# Designing an antibody Fv against MoaD

The target is MoaD from Glycomyces, the sulfur-carrying subunit of molybdopterin synthase. Its site combines helix, strand and loop residues with the C-terminal tail.

Target sequence: MSTDVKIPAALASECGGARHLTVDLDEHATLADLLDAVAAAHPRLGRRLRDESGRLRRFVNVYIGDEESRRLQGLDTPLDGREIQILPSIAGG

Starting Fv: VH: QVQLVQSGAEVKKPGASVKVSCKASGYTFTDYAIHWVRQAPGQGLEWMGYINPKSGETKYNEKFKGKATMTSDTSASTAYMELSSLRSDDTAVYYCARIAIVNFQLEVYWGQGTTVTVSS VL: DIVMTQSPSTLSASVGDRVTITCKASQSDDYFLAWYQQKPGKAPKLLISDADILESGVPSRFSGSGSGTEFTLTISSLQPDDFATYFCQQFTEDSSTFGQGTKLEIK

In silico complex, binder last:
Amino acid sequence: MSTDVKIPAALASECGGARHLTVDLDEHATLADLLDAVAAAHPRLGRRLRDESGRLRRFVNVYIGDEESRRLQGLDTPLDGREIQILPSIAGG
Amino acid sequence: QVQLVQSGAEVKKPGASVKVSCKASGYTFTDYAIHWVRQAPGQGLEWMGYINPKSGETKYNEKFKGKATMTSDTSASTAYMELSSLRSDDTAVYYCARIAIVNFQLEVYWGQGTTVTVSS
Amino acid sequence: DIVMTQSPSTLSASVGDRVTITCKASQSDDYFLAWYQQKPGKAPKLLISDADILESGVPSRFSGSGSGTEFTLTISSLQPDDFATYFCQQFTEDSSTFGQGTKLEIK
């Protein structure tokens, strides 16, 4: 399963300037599996996305299509090939 | 279509207060914050703060704490901004705006602006 | 508090010129940065979001770049419709700040 990931401008330097990544994942992968693959390929970006306990940092939002992951199953959310967007939290949302 | 319609122009004396309304239509009011921005004559834009209508959460630019109070009425799909203890330097156009990030793009819908004039 | 300093404050230019407007933040952070165009008597119009993403319907002569503390708006070939005031706006998790504006005038 090939999944596209959009990277915000503030974090692009942590993955070589890329604004998009493509990640190949198993058919039953979760958001945690995607973030593990991102961190394996781009360790600096990985550290900006999750804390030492593996939780998403409070000011990082991850969208699966149009749905924010915390409104779903969080890191356990199953992926279905929809685009992933990593966004900063901004004042007012 | 998303629309924000603000209350009309106001002329006030120093020491009075004013309450500007911002009526939203074309979307679910509780899904997005309403921001307030002012622009004094011939000057730049100043972010004043926002209200989240779902939770009632507010954040204020420190400059406007104690001057501005932001509220909302969910049943009327209306945000309000009240200015207290008006001074002549509160004369400005006040905008409401719906601001959110969707798909890496900022979506911004502006009200038409409300001119508040404070004159002695 | 974050201060966004735009330069220059006023820019005189001719149709066809390439112009660059800069916003600098007073401290380093992970900003979401937008650029606006404003004409007299009107609400601002969004041009660019997240430093370099051009809004739908905005001419391709507009472009943005930057990160960290310094951001630029470039107009590659100035048109008569481009004479206006330009603002940057930064967002953090809790706050937002506009730059003071750059007035672009016909020479």

All structures and changes in binding here are computed, not measured. Numbering runs sequentially along each chain. Antibody residues are marked heavy-chain or light-chain; unmarked residues belong to the target. Each step modifies the baseline, the best design so far, which stays unless a replacement is stated.

## Heavy-chain p.Ala100Asp + light-chain p.Tyr31Asn + p.Asp50Lys

Heavy-chain Ala100 grazes Gly93, light-chain Tyr31 grazes Ala10, and light-chain Asp50 bonds to Arg19 and the Ala9 backbone. Would these substitutions make binding worse or better?

Far worse, by prediction. No reliable pose emerges. Lysine may repel Arg19, but its share is not isolated.

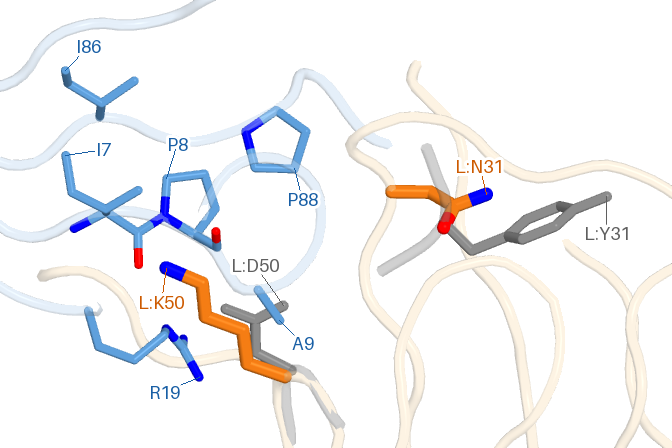
Light-chain p.Asp50Lys + p.Tyr31Asn on the earlier pose, with old side chains gray, new ones orange, and target residues, including Ala9 and Arg19, blue. These views use one predicted model apiece and draw its polar contacts as dashes; the discussion ignores those that don't recur across predictions.

## Heavy-chain p.Phe104Trp

Heavy-chain Phe104 lies against Lys6–Pro8 and Gln85–Leu87. Should tryptophan go into affinity maturation?

No; it seems to undermine predicted binding. It only brushes Leu87, the pose shifts, and light-chain Asp30 loses its Arg48 salt bridge. The larger ring probably fits poorly.

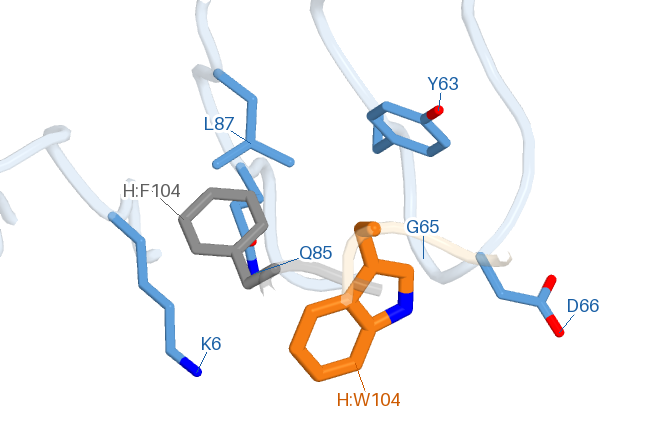
Heavy-chain p.Phe104Trp in the new pose, near Lys6 and Leu87.

## Light-chain p.Asp52Thr

Light-chain Asp52 forms a salt bridge with Arg19. Should I expect threonine to leave binding intact?

No, expect a large loss. The complex cannot be modelled confidently, suggesting that this charge pair helps anchor it.

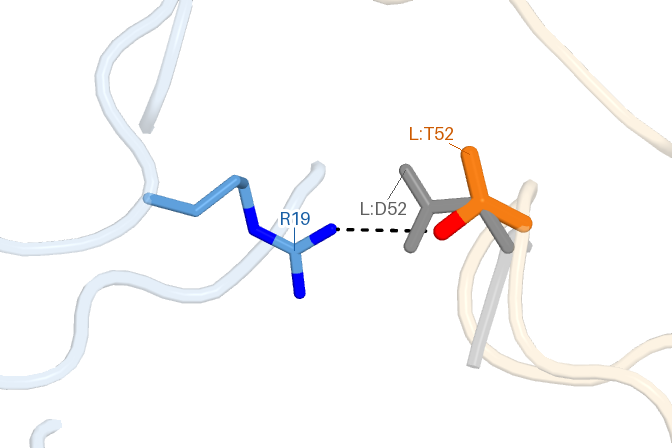
Light-chain p.Asp52Thr beside Arg19.

## Heavy-chain p.Phe104Leu + light-chain p.Phe32Pro + p.Glu93Thr

Heavy-chain Phe104 covers the patch around Leu87, light-chain Phe32 meets Ile90, and light-chain Glu93 pairs with Arg58. Are these substitutions expected to increase affinity?

No; a large decrease is expected, with no dependable pose. Lost aromatic packing, lost charge or proline's backbone constraint could each contribute.

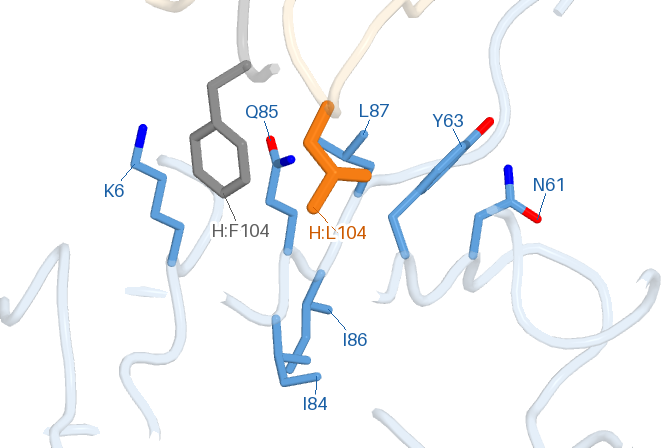
Heavy-chain p.Phe104Leu on the earlier pose, near Lys6 and Leu87.

## Light-chain p.Asp30Ile + p.Phe32Leu + p.Glu93Tyr

Light-chain Asp30, Phe32 and Glu93 contact the target's Arg48, Ile90 and Arg58, respectively. Would you agree that this variant binds better?

No; it is predicted to be about equal. Isoleucine's backbone bonds to Arg48, leucine keeps Ile90, and tyrosine reaches Phe59. New packing may offset the lost salt bridges.

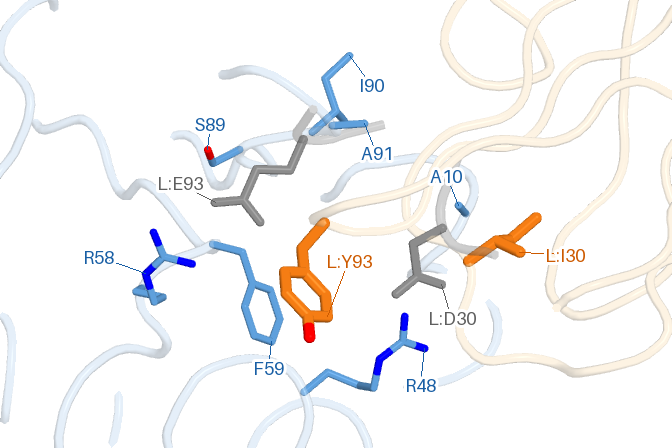
Light-chain p.Glu93Tyr + p.Asp30Ile near Arg48, Arg58 and Phe59.

## Heavy-chain p.Ala100Leu

Heavy-chain Ala100 scarcely reaches Gly93. Hypothetically, would leucine make binding worse or better?

Better in the model, and this becomes the baseline. Its backbone hydrogen-bonds to that of Ala91. The pose shifts, pairing heavy-chain Glu57 with Arg58 and bringing heavy-chain Ile101 onto Pro88, so the gain may come from repositioning.

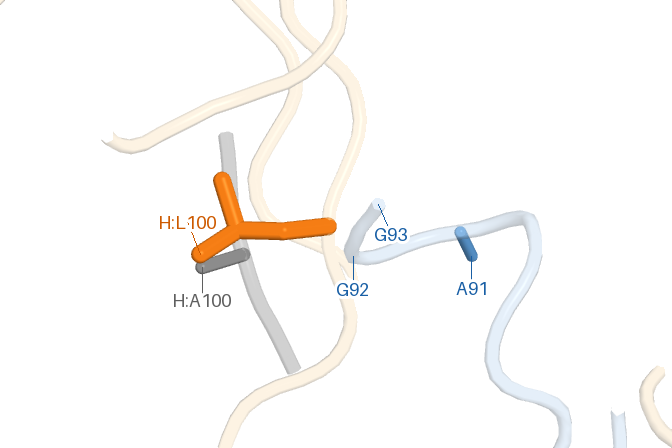
Heavy-chain p.Ala100Leu beside Ala91–Gly93.

## Light-chain p.Asp50Gln

Light-chain Asp50 touches Pro8, hydrogen-bonds to the Ala9 backbone and pairs with Arg19. Does glutamine belong in affinity maturation?

No; predicted binding falls sharply. Glutamine meets Phe59 in a different pose, plausibly because a neutral amide cannot replace the salt bridge.

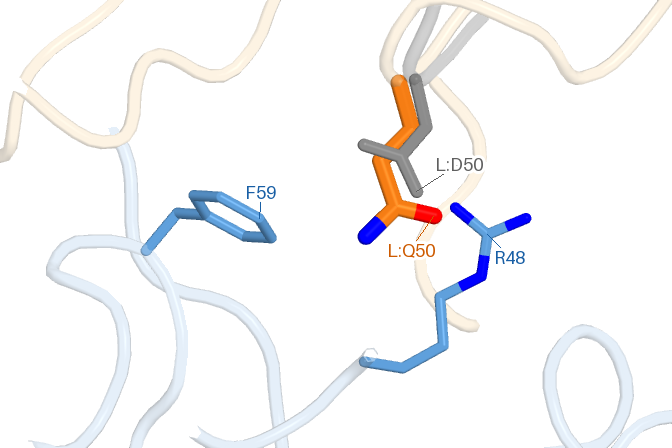
Light-chain p.Asp50Gln in the new pose, near Arg48 and Phe59.

## Heavy-chain p.Phe104Met

Heavy-chain Phe104 rests on Lys6–Pro8, Gln85 and Leu87. Should I expect methionine to preserve binding or change it?

Expect a change, much for the worse. Methionine keeps those neighbours and adds a backbone hydrogen bond to Gln85, so the contacts do not explain the loss. A rigid ring may matter.

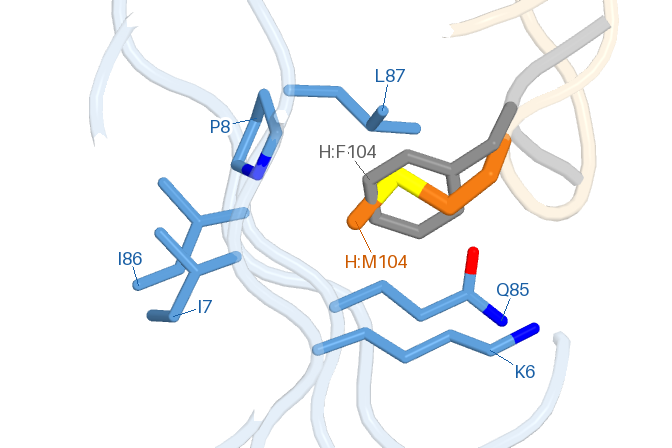
Heavy-chain p.Phe104Met among Lys6, Pro8 and Leu87.

## Heavy-chain p.Ile99Val

Heavy-chain Ile99 only skims Ala91 and Gly92. Is valine expected to increase affinity?

No; a large decrease is expected. Valine skims Gly92, and a shifted pose breaks the salt bridge from heavy-chain Glu57 to Arg58. Isoleucine may support the loop's shape.

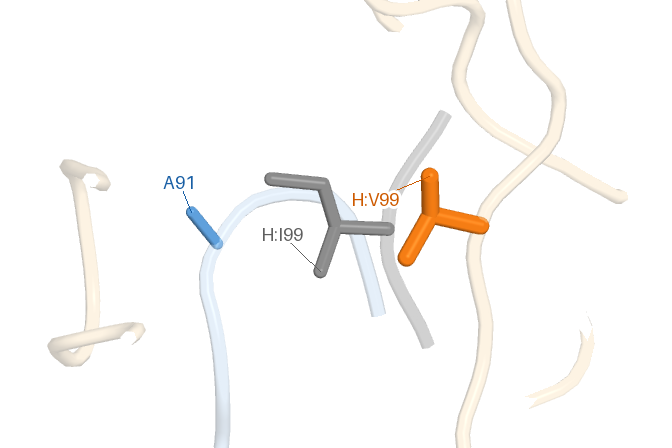
Heavy-chain p.Ile99Val near Ala91.

## Light-chain p.Asp30Ile + p.Tyr31Phe + p.Glu93Asn

Light-chain Asp30 touches Ala10, light-chain Tyr31 bonds to the Arg48 backbone, and light-chain Glu93 pairs with Arg57. Is it fair to claim this variant binds better?

Yes, by prediction, and it becomes the baseline. Isoleucine keeps Ala10, asparagine touches Phe59, and phenylalanine nestles among Pro8, Leu11, Val60 and Ile86–Pro88. Light-chain Ser67 gains hydrogen bonds to the Ala9 and Ser13 backbones. The loop may sit better, though no substitution earns sole credit.

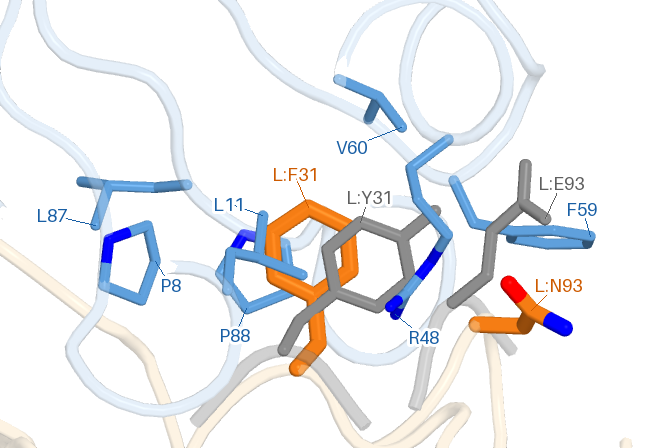
Light-chain p.Tyr31Phe + p.Glu93Asn near Leu11, Phe59 and Pro88.

## Light-chain p.Asp50Glu + p.Ala51Gly + p.Asp94Ala

Light-chain Asp50 holds Ala9 and Arg19, light-chain Ala51 grazes Ala9, and light-chain Asp94 touches Phe59. Would these substitutions weaken binding or strengthen it?

Weaken it greatly, the model says. Glutamate keeps the bonds, glycine makes no steady contact, and alanine brushes Ala91. Light-chain Ser67 loses its hydrogen bonds, suggesting disturbed geometry despite the preserved salt bridge.

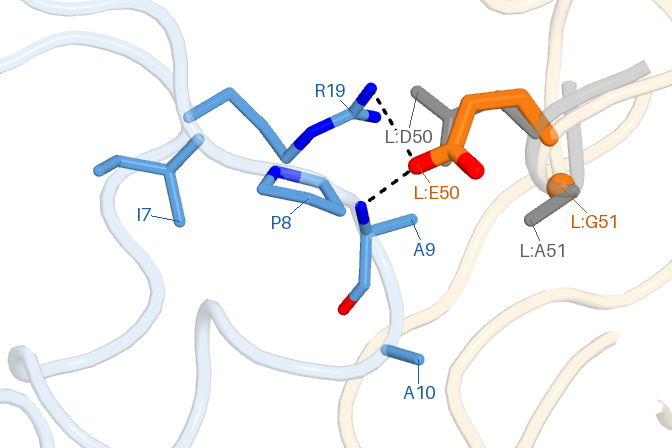
Light-chain p.Asp50Glu + p.Ala51Gly beside Ala9 and Arg19.

## Heavy-chain p.Asn52Asp + p.Phe104Leu + p.Leu106Ile

Heavy-chain Asn52 and Leu106 graze the target's tail, while heavy-chain Phe104 spans the patch between Lys6 and Gln85. Should these substitutions enter affinity maturation?

No; they badly undermine predicted binding. Aspartate and isoleucine lack steady contacts, and leucine loses Gln85. Losing the ring is one possible cause.

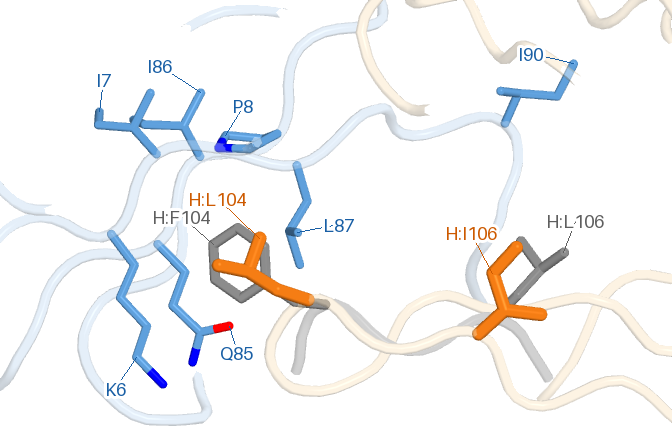
Heavy-chain p.Phe104Leu + p.Leu106Ile near Gln85, Leu87 and Ile90.

## Heavy-chain p.His35Val + p.Ile101Glu + light-chain p.Asp50Ile

Heavy-chain His35 brushes the tail, heavy-chain Ile101 covers Leu87, Pro88 and Ile90, and light-chain Asp50 pairs with Arg19. Should I expect binding to change?

Yes, expect it to be far worse, with no trustworthy pose. Placing charge against nonpolar residues and removing a salt bridge are both suspects.

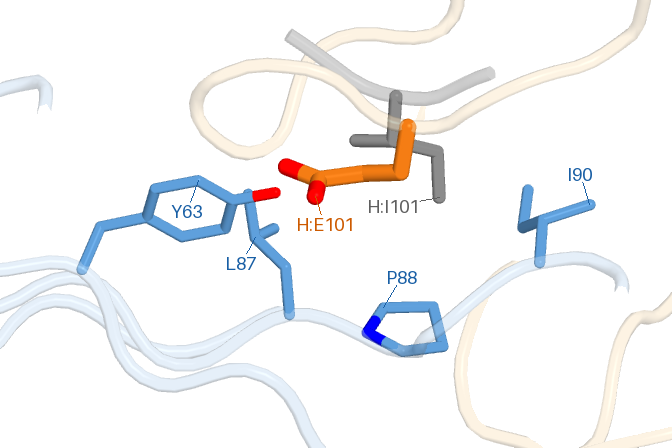
Heavy-chain p.Ile101Glu on the earlier pose, near Leu87 and Ile90.

## Light-chain p.Phe31Tyr

Light-chain Phe31 sits among Pro8, Leu11, Val60 and Ile86–Pro88. Is restoring tyrosine expected to increase affinity?

No; little change is expected, and phenylalanine stays. Tyrosine trades some packing for a hydrogen bond to the Arg48 backbone. Either ring seems to serve, so the earlier gain probably owes more to the accompanying substitutions.

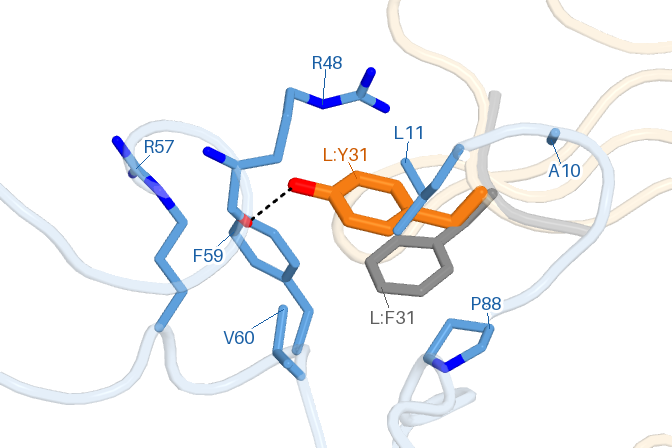
Light-chain p.Phe31Tyr near Leu11, Arg48 and Val60.

## Heavy-chain p.Ile101Thr

Heavy-chain Ile101 presses against Leu87, Pro88 and Ile90. Would you agree that threonine makes a better binder?

No; it is predicted to bind worse. Only the Ile90 contact remains, probably because a smaller, polar side chain covers this nonpolar surface poorly.

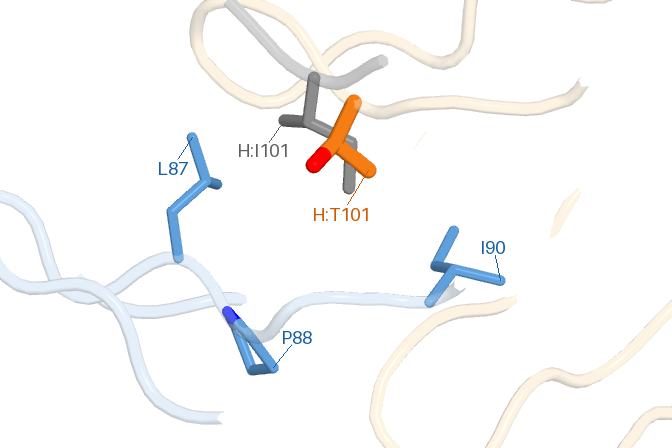
Heavy-chain p.Ile101Thr beside Leu87, Pro88 and Ile90.

## Light-chain p.Asp94Tyr

Light-chain Asp94 leans on Phe59. Hypothetically, would tyrosine make binding worse or better?

Better, as modelled, and it joins the baseline. Tyrosine hydrogen-bonds to the Arg58 backbone and contacts Arg58, Phe59, Ser89, Ala91 and Gly92, while heavy-chain Tyr50 gains a bond to the Gly92 backbone. The ring appears to bridge the Arg58 loop and the tail.

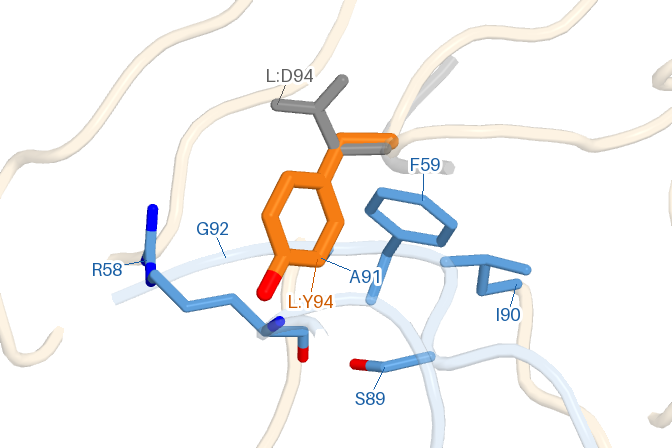
Light-chain p.Asp94Tyr among Arg58, Phe59 and Ala91.

## Heavy-chain p.Ile101Ala

Heavy-chain Ile101 still covers Leu87, Pro88 and Ile90. Should alanine go into affinity maturation?

No; it lowers predicted binding. Alanine hardly reaches Leu87 and Ile90, and heavy-chain contacts with Gly92 disappear. As with threonine, nonpolar bulk seems lacking.

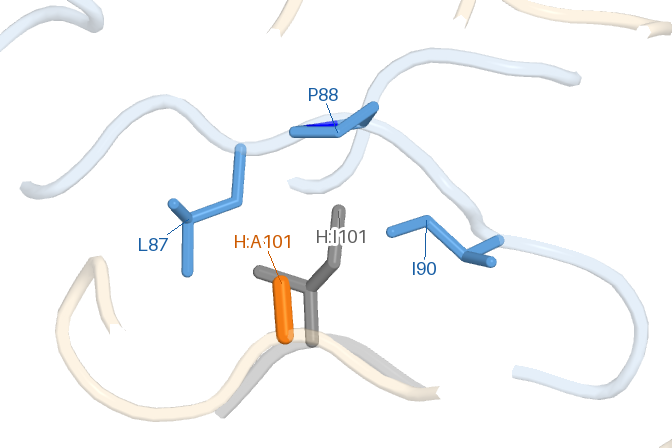
Heavy-chain p.Ile101Ala beside Leu87, Pro88 and Ile90.

## Heavy-chain p.Ile99Thr + p.Leu100Val + p.Phe104Val

Heavy-chain Ile99 contacts Ile90, heavy-chain Leu100 grazes it, and heavy-chain Phe104 covers Lys6–Pro8, Gln85 and Leu87. Should I expect binding to stay intact?

No, expect a steep decline. The Ile90 contacts persist, but heavy-chain Val104 reaches only Lys6 and Leu87. That reduced coverage may contribute, alongside the other substitutions.

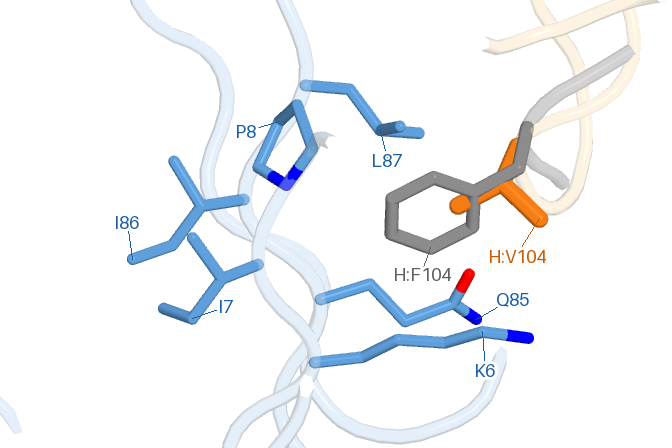
Heavy-chain p.Phe104Val near Lys6, Pro8 and Leu87.

## Which design comes out best?

The best carries heavy-chain p.Ala100Leu and light-chain p.Asp30Ile + p.Tyr31Phe + p.Glu93Asn + p.Asp94Tyr. It is predicted to bind far better than the start, through a confidently modelled interface.

Final Fv: VH: QVQLVQSGAEVKKPGASVKVSCKASGYTFTDYAIHWVRQAPGQGLEWMGYINPKSGETKYNEKFKGKATMTSDTSASTAYMELSSLRSDDTAVYYCARILIVNFQLEVYWGQGTTVTVSS VL: DIVMTQSPSTLSASVGDRVTITCKASQSDIFFLAWYQQKPGKAPKLLISDADILESGVPSRFSGSGSGTEFTLTISSLQPDDFATYFCQQFTNYSSTFGQGTKLEIK

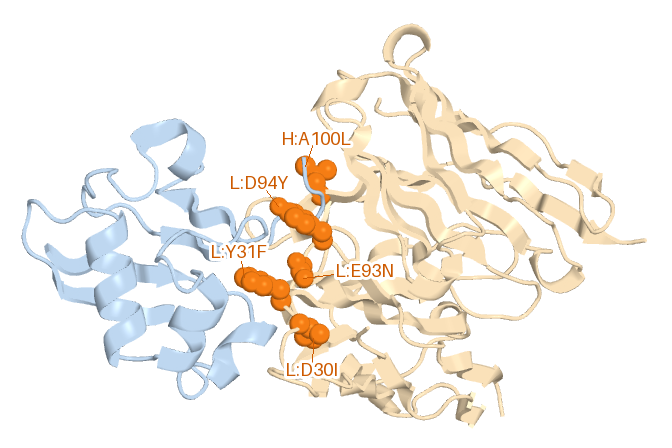
The final complex, with target pale blue, binder pale orange, and side chains that differ from the start as orange spheres.

## What does this target want from a binder?

The predictions favor light-chain Asp50 and Asp52 facing the target's Arg19, alongside broad nonpolar packing. That packing comes from heavy-chain Phe104 near Pro8 and Leu87, heavy-chain Ile101 across Leu87, Pro88 and Ile90, and phenylalanine or tyrosine at light-chain position 31. Near the tail, they favor light-chain Tyr94 and heavy-chain Ile99 and Leu100, the last perhaps acting through loop placement. Light-chain Ile30 and Asn93 are supported only in combination.

They disfavor neutralizing the acids that face Arg19, shrinking heavy-chain positions 99 or 101, and replacing heavy-chain Phe104 with either a larger ring or a nonaromatic side chain.